# Fitting a nanobody to ribosome-binding factor A

How do you hold on to a surface that is oily in one place and charged right next door? That is the problem posed by this site on ribosome-binding factor A from an Omnitrophica bacterium. Phenylalanine and leucine offer nonpolar surface to cover, while nearby arginines, lysines and glutamates give up their water reluctantly.

Here is the target: MGIRPERVQEAFRREISSIIQKEIKDPRMGFITVTKVEVSKDLKNAYVYYSVLNQKEEMNTMHALRSSKGYIRKLVGDRIKMRYVPDITFRLDKSLENTRRVYDILDKIKKEKPDEHREDDRSDKEV

And here is our starting nanobody: DVQLQASGGGSVQAGGSLRLSCVASQNIDDIQIVGWYRQVPGSQRERVALINSRRTYYAGSVEGRFTISRDNAKNSIYLQMNNLKPEDSAVYYCRAQGFDDYWGQGTQVTVSS

Modelled complex:
Amino acid sequence: MGIRPERVQEAFRREISSIIQKEIKDPRMGFITVTKVEVSKDLKNAYVYYSVLNQKEEMNTMHALRSSKGYIRKLVGDRIKMRYVPDITFRLDKSLENTRRVYDILDKIKKEKPDEHREDDRSDKEV
Amino acid sequence: DVQLQASGGGSVQAGGSLRLSCVASQNIDDIQIVGWYRQVPGSQRERVALINSRRTYYAGSVEGRFTISRDNAKNSIYLQMNNLKPEDSAVYYCRAQGFDDYWGQGTQVTVSS
């Protein structure tokens, strides 16, 4: 029952990820990963960042998350025994949609022919 | 800490079949995305097949030929590969992406014409 923000953020990431995997059956939800959770200093708000494998499914996934938000918040509250459960806001993680960075990487690949690319990269030129 | 052990690779002729298995050292029911990737030397790993609780994904090049499945009771992920082609030759890695990101050590698949 920690009140340290970092421990709360990690616990939320774990529990929200589990809930999305195991408890949400909405077929509109695509392949989604929770990438980060930020909790406000006053612990009243949690911002849950997610990515979606296929950009074409982003809108449907957003609708499914919005529709499930209250249920997710209830389950998180039950599992993490907090006195006050933060409001949850879902945000698309823009690291996959950083079009400037993705464009730069694609341009470099086209010019350099590839032996440089790192396997653990943050390039999201994807799919 | 979860350890993934991939197996089932080998050499087959084109048109053949193989079944890859990946066994986790502990329960993976909560893991959001599990699946198979492959890598040819000199290239990036590419996604081959993914599965979660709601759906499957297949790369276009393998759709219709490969089938991913998951047996949570055995902590296992499988890839049935039918009608193999020389371009399917690669090291195949299983991955479990949940709270942390786990990779198996890979199993070699070689398809000869």

Every structure and binding outcome here is a computer's prediction, not a measurement. Numbering runs sequentially along each chain, without an antibody scheme. Each design makes replacements in the current lead, the best binder so far, and we keep them only if it improves.

## CDR2 and its neighbors around target Phe31

We begin with binder Asn52 to Leu and Arg54 to Leu. This design's predicted grip on the target is looser than before. In the starting binder, Asn52 rests against target Phe31, while Arg54 hydrogen-bonds to the backbone of target Ile20, Ile24 and Met29. A leucine side chain cannot make those bonds, but without a reliable pose we cannot divide the blame.

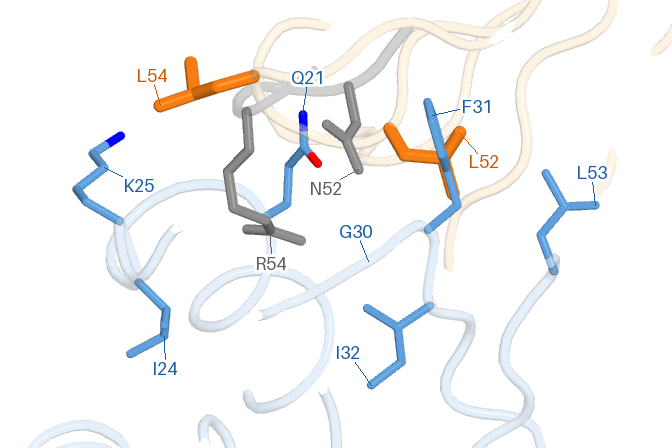
Asn52 to Leu and Arg54 to Leu, overlaid on the earlier pose near target Gln21, Ile24 and Phe31, with old side chains gray, new ones orange and target residues blue. Here and below, any dashes link polar atoms that lie close in one sampled model; some don't hold up in repeat predictions, and the text doesn't count them.

Asn52 to Thr with Gln97 to Ser may render the binder less potent at binding than the current lead. Binder Gln97 only grazes target Thr33, and threonine brings a branched side chain beside target Phe31. Where this design sits is uncertain.

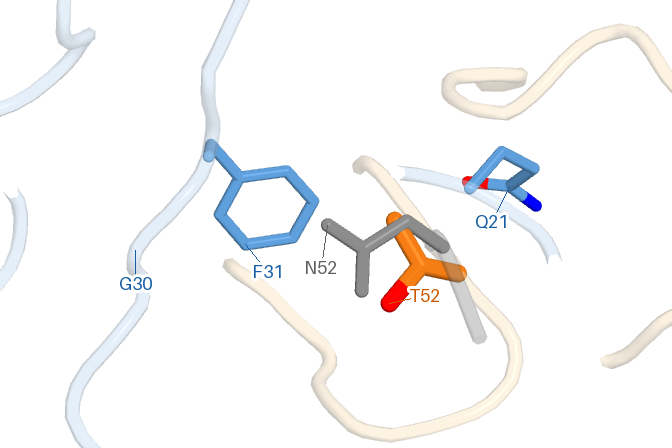
Asn52 to Thr, overlaid on the earlier pose near target Gln21, Gly30 and Phe31.

If the binder takes on Ile33 to Phe and Asn52 to Arg, its engagement will likely be impaired. Both original residues lean on target Phe31, and both replacements are larger. Crowding is plausible, though no dependable pose confirms it.

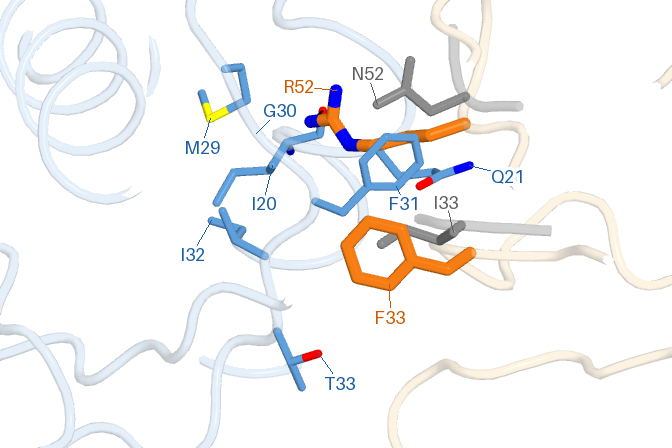
Ile33 to Phe and Asn52 to Arg, near target Gln21, Phe31 and Thr33.

## CDR1 and CDR3 beside target Ser17

Now take Gln32 to Tyr. The modelled grip is tighter, and this becomes the current lead. The glutamine hydrogen-bonds to target Ser17 and the backbone of target Val34, whereas tyrosine merely brushes target Thr33. So look at the neighbors. As the binder shifts, its Asp29 gains a salt bridge with target Lys22, and its Ile31 settles against target Ser17 and Ser18. The benefit may come from that repositioning, even though some contacts elsewhere are lost.

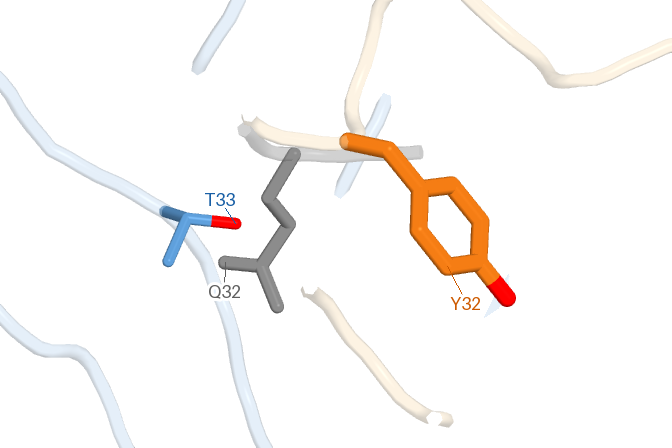
Gln32 to Tyr beside target Thr33, with the old binder overlaid on the new pose.

Gly98 to Tyr is predicted to make a less potent binder. The glycine lies lightly along target Thr33, Val34 and Thr35. Tyrosine reaches target Ser17, but binder Ile31 loses that same serine and binder Phe99 leaves target Thr35. The ring seems to displace its neighbors.

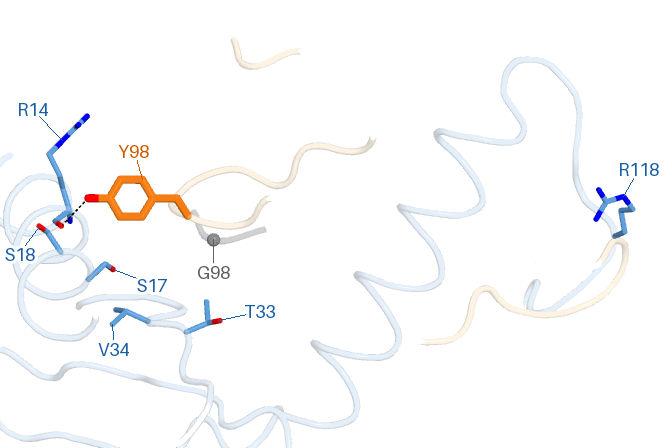
Gly98 to Tyr, near target Arg14, Ser17, Thr33 and Val34.

## The edge of CDR2

With Thr56 to Tyr and Asp100 to Pro, we expect severely impaired engagement. Binder Thr56 hardly reaches target Phe31, and binder Asp100 has no steady partner, so the old contacts explain little. Proline might distort CDR3, but the new pose is unresolved.

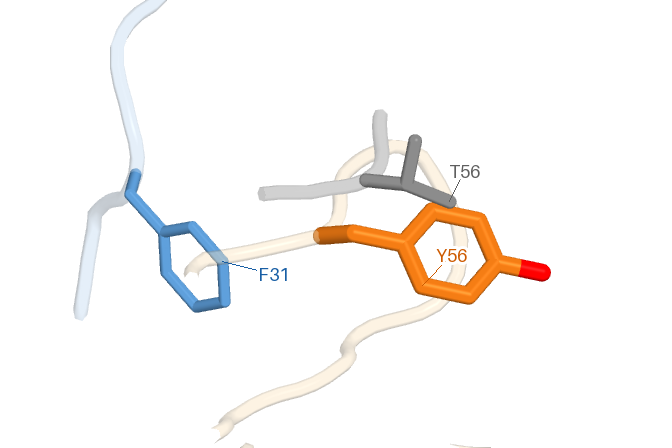
Thr56 to Tyr beside target Phe31.

Thr56 to Asp leaves the computed grip about as tight as before. Aspartate, like threonine, just skims target Phe31, while a shift trades contacts elsewhere. This peripheral position apparently tolerates a charge. The current lead keeps its threonine.

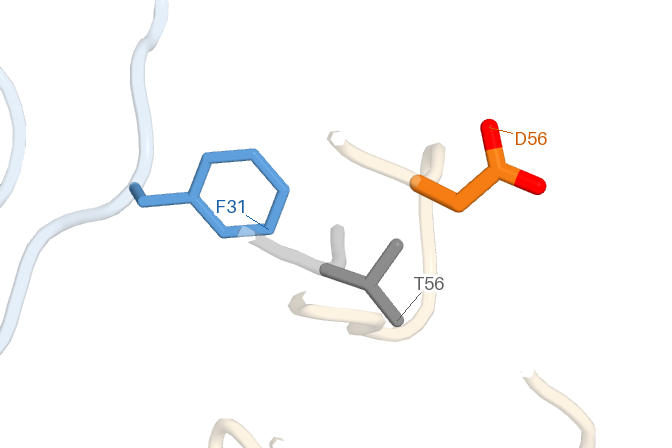
Thr56 to Asp beside target Phe31.

## The target's basic side chains

Phe99 to Lys may leave the binder less potent. The phenylalanine spreads across target Arg13, Ser17, Val34, Thr35 and Lys36, whereas lysine lies only against target Arg14. We lose broad packing and bring a positive charge toward arginines, and either could hurt.

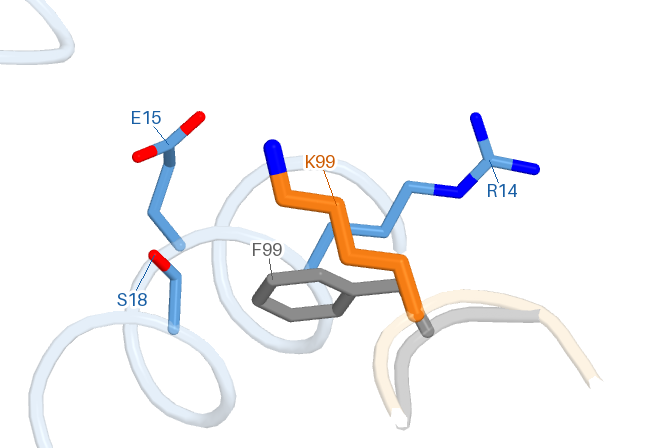
Phe99 to Lys near target Arg14, Glu15 and Ser18, with the old binder overlaid on the new pose.

Give the binder Arg54 to Phe and Phe99 to Leu, and its predicted engagement is enhanced. Both join Tyr32 in the current lead. Binder position 54 exchanges hydrogen bonds to the target backbone for packing against target Lys22, Ile24 and Lys25. Binder Leu99 lies against target Arg13 and Arg14, and its backbone hydrogen-bonds to the former. Remember that lysine and arginine have hydrocarbon stems, which a nonpolar group can cover while the charged tips stay wet. That may help here, although this design cannot separate the replacements.

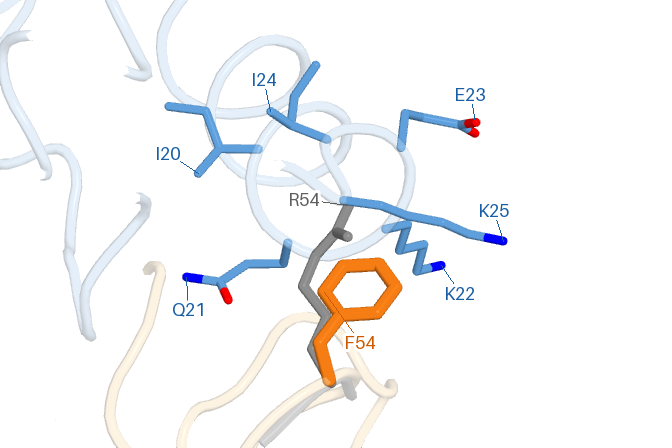
Arg54 to Phe near target Lys22, Ile24 and Lys25, with the old binder overlaid on the new pose.

## Around target Phe31 and Ile24

For Ile31 to Met with Leu50 to Tyr, the predicted grip is far looser. In the current lead, Ile31 meets target Ser18 and Leu50 meets target Phe31. Longer or bulkier side chains may not fit, but the design cannot be placed with confidence.

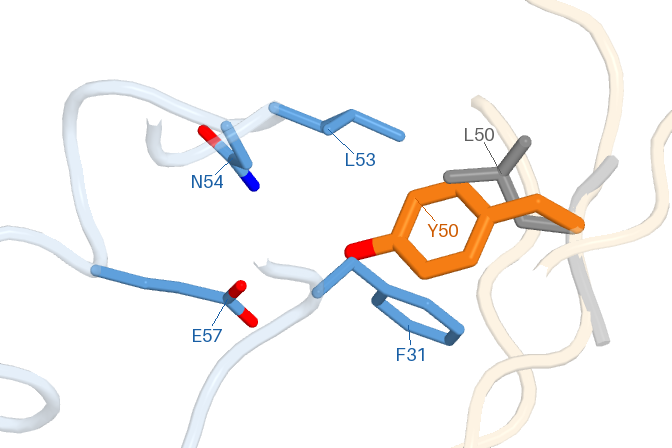
Leu50 to Tyr, overlaid on the earlier pose near target Phe31, Leu53 and Glu57.

Arg55 to Gly is expected to render the binder much less potent. This arginine covers target Phe31, hydrogen-bonds to the backbone of target Met29 and forms a salt bridge with target Glu57. Glycine offers neither stem nor charge, which probably explains why no convincing pose emerges.

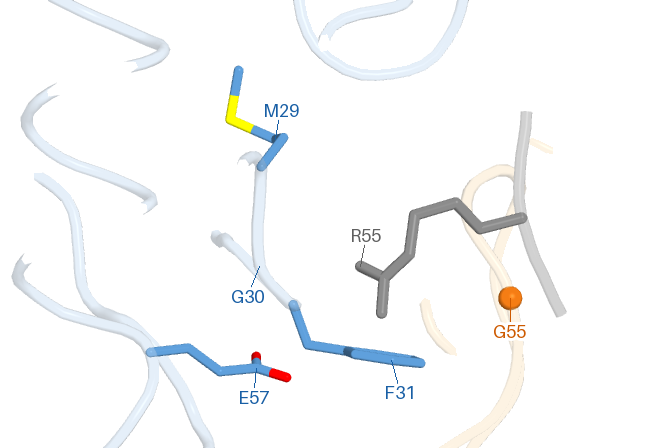
Arg55 to Gly, near target Met29, Phe31 and Glu57.

If we change Phe54 to Gln, engagement will likely be impaired. Glutamine gains a hydrogen bond to the backbone of target Gln21 but surrenders the packing against target Lys22, Ile24 and Lys25. This lone replacement suggests that the ring is worth more here than the polar bond.

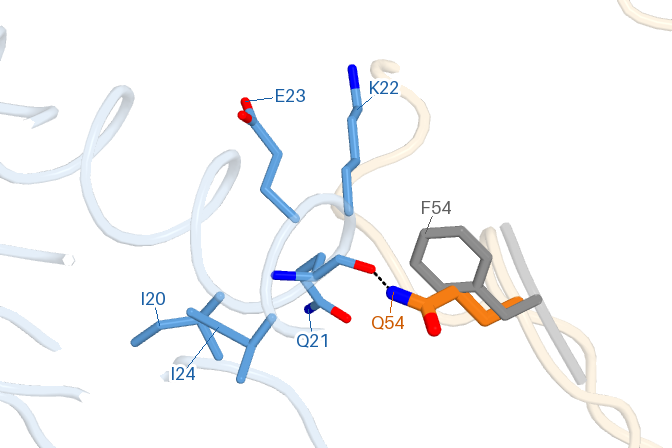
Phe54 to Gln near target Gln21, Lys22 and Ile24, with the old binder overlaid on the new pose.

## CDR3 and CDR2 at the charged patches

Gly98 to Leu with Leu99 to Ile gives a much looser modelled grip. Binder Leu98 makes only glancing contacts, as glycine does. Binder Ile99 still touches target Arg13, but loses the backbone hydrogen bond and the packing against target Arg14. The shift also brings binder Arg95 near target Arg100, where like charges may repel.

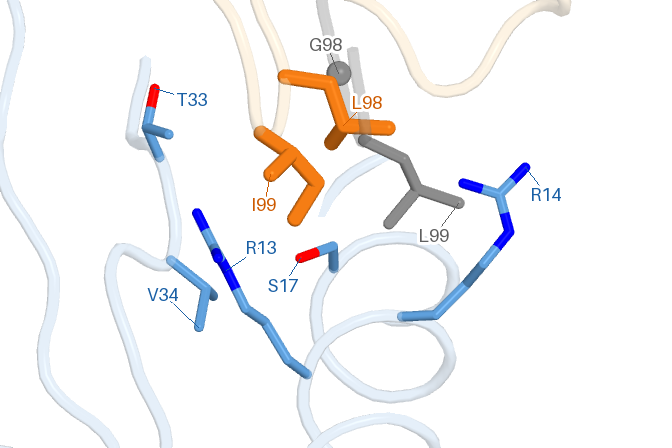
Gly98 to Leu and Leu99 to Ile, near target Arg13, Arg14 and Ser17.

Ile51 to Thr with Arg55 to Gly may make the binder far less potent. Binder Ile51 scarcely meets target Phe31, and the new pose is uncertain. Removing binder Arg55, with its salt bridge, is already very costly alone, so it could account for this result.

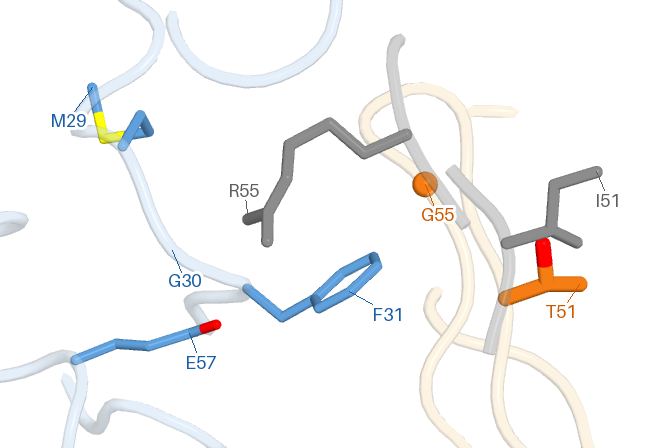
Ile51 to Thr and Arg55 to Gly, near target Met29, Phe31 and Glu57.

With Gly98 to Gln and Leu99 to Glu, predicted engagement is badly impaired. You might expect glutamate to suit target Arg13 and Arg14, where the leucine rests, yet no trustworthy pose appears. Lost nonpolar packing or added bulk at binder position 98 could be responsible.

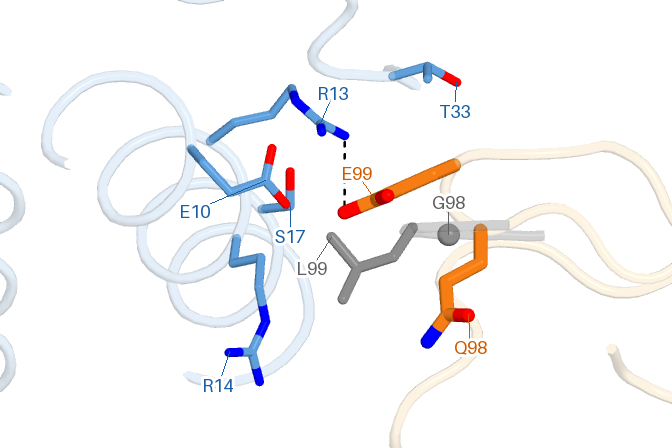
Gly98 to Gln and Leu99 to Glu, near target Glu10, Arg13 and Arg14.

Leu99 to Asp, alone, makes the computed grip far looser. Aspartate does form a salt bridge with target Arg14, but the packing and backbone hydrogen bond with target Arg13 disappear. The charge pair presumably cannot repay those losses and the cost of stripping water from a carboxylate.

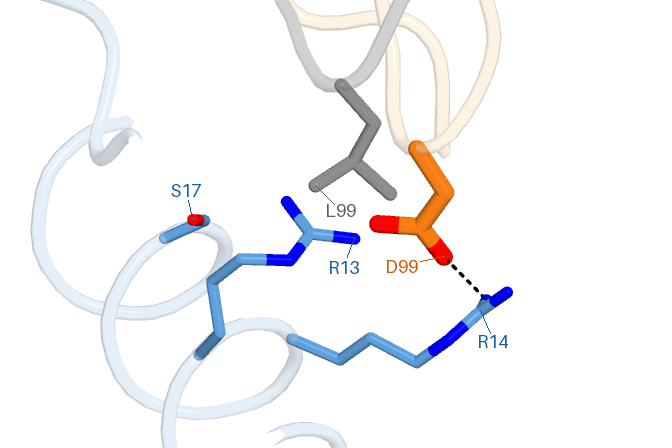
Leu99 to Asp, near target Arg13, Arg14 and Ser17.

## Around target Thr33 and Leu53

Tyr57 to Gly with Gln97 to Leu is predicted to render the binder more potent, and both enter the current lead. Glycine gives up most of the tyrosine's contact with target Phe31. Leucine keeps the glutamine's contact with target Leu53 and adds target Thr33, while binder Phe54 picks up target Gln21. A better nonpolar match at binder position 97 is plausible, but neither replacement is tested alone.

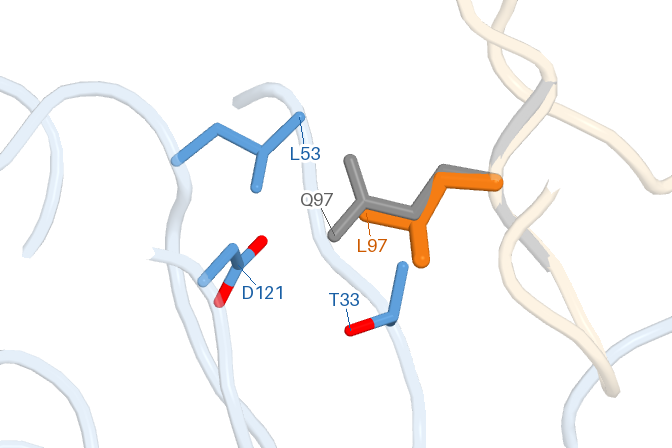
Gln97 to Leu near target Thr33 and Leu53, with the old binder overlaid on the new pose.

If the binder takes on Leu50 to Phe and Gly98 to Ser, we expect greatly impaired engagement. Binder Leu50 nestles against target Phe31 and Leu53, and binder Gly98 grazes target Arg13. Both replacements add volume, though without a credible pose, crowding remains a guess.

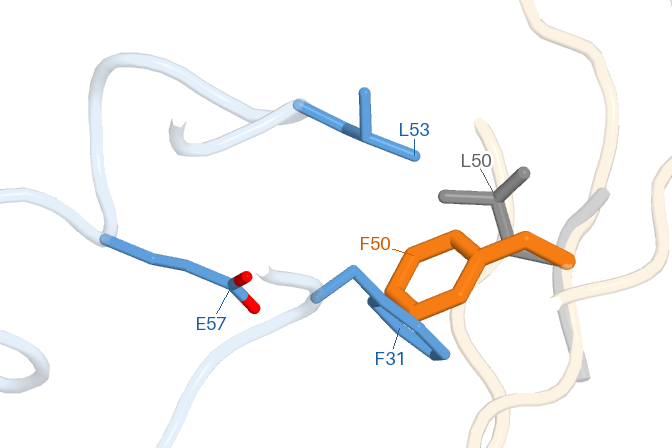
Leu50 to Phe, overlaid on the earlier pose near target Phe31, Leu53 and Glu57.

For Phe54 to Arg with Leu97 to Glu, the predicted grip is much looser. Arginine hydrogen-bonds to the backbone of target Ile20 and Gly30 and touches target Met29, abandoning the ring's patch around target Ile24. Glutamate loses target Leu53 and only brushes target Thr33. Lost packing at either position may contribute.

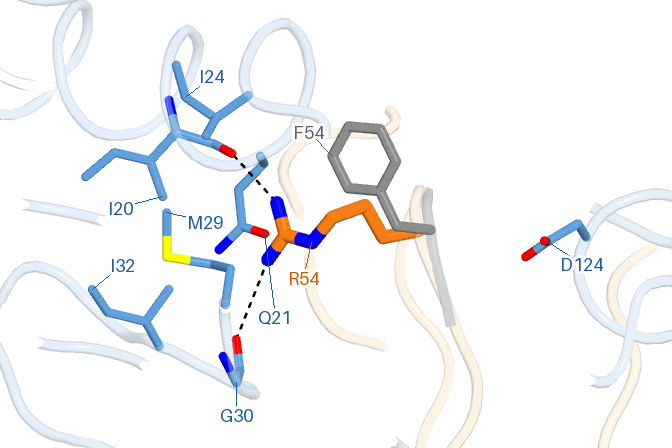
Phe54 to Arg near target Ile20, Met29 and Gly30, with the old binder overlaid on the new pose.

## The whole interface

The best design overall carries Gln32 to Tyr, Arg54 to Phe, Tyr57 to Gly, Gln97 to Leu and Phe99 to Leu. It is predicted to bind far better than the start, with a confidently modelled interface.

Here is its sequence: DVQLQASGGGSVQAGGSLRLSCVASQNIDDIYIVGWYRQVPGSQRERVALINSFRTGYAGSVEGRFTISRDNAKNSIYLQMNNLKPEDSAVYYCRALGLDDYWGQGTQVTVSS

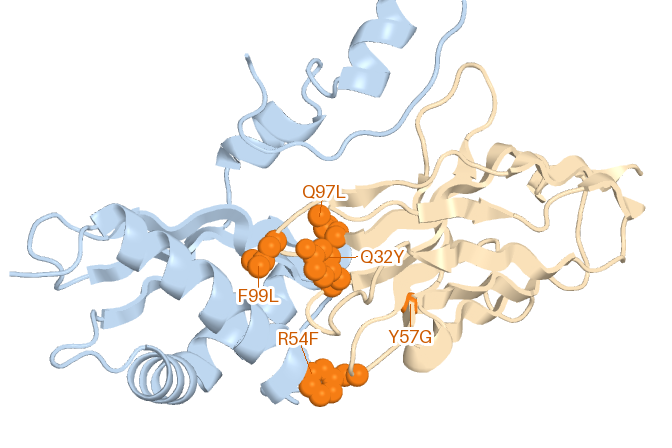
The final complex, with the target pale blue, the binder pale orange and side chains that differ from the start as orange spheres.

So what does this target want? The predictions favor modest side chains around its nonpolar center: binder Ile33, Leu50 and Asn52 against target Phe31, and binder Leu97 against target Thr33 and Leu53. Along the target's basic side chains they favor nonpolar packing, from an aromatic ring at binder position 54 and leucine at 99. Charge has its place where binder Arg55 meets target Glu57 and binder Asp29 meets target Lys22. Binder Tyr32 seems to help indirectly, perhaps by seating neighboring Ile31 against the target helix.

The predictions argue against removing binder Arg55, putting glutamine at 54, enlarging Gly98 or placing either charge at 99. Aromatic rings at binder position 50 and replacements at 52 also look unfavorable, though that evidence comes only from paired changes. Before you answer one of this target's charges with its opposite, consider the packing you would give up.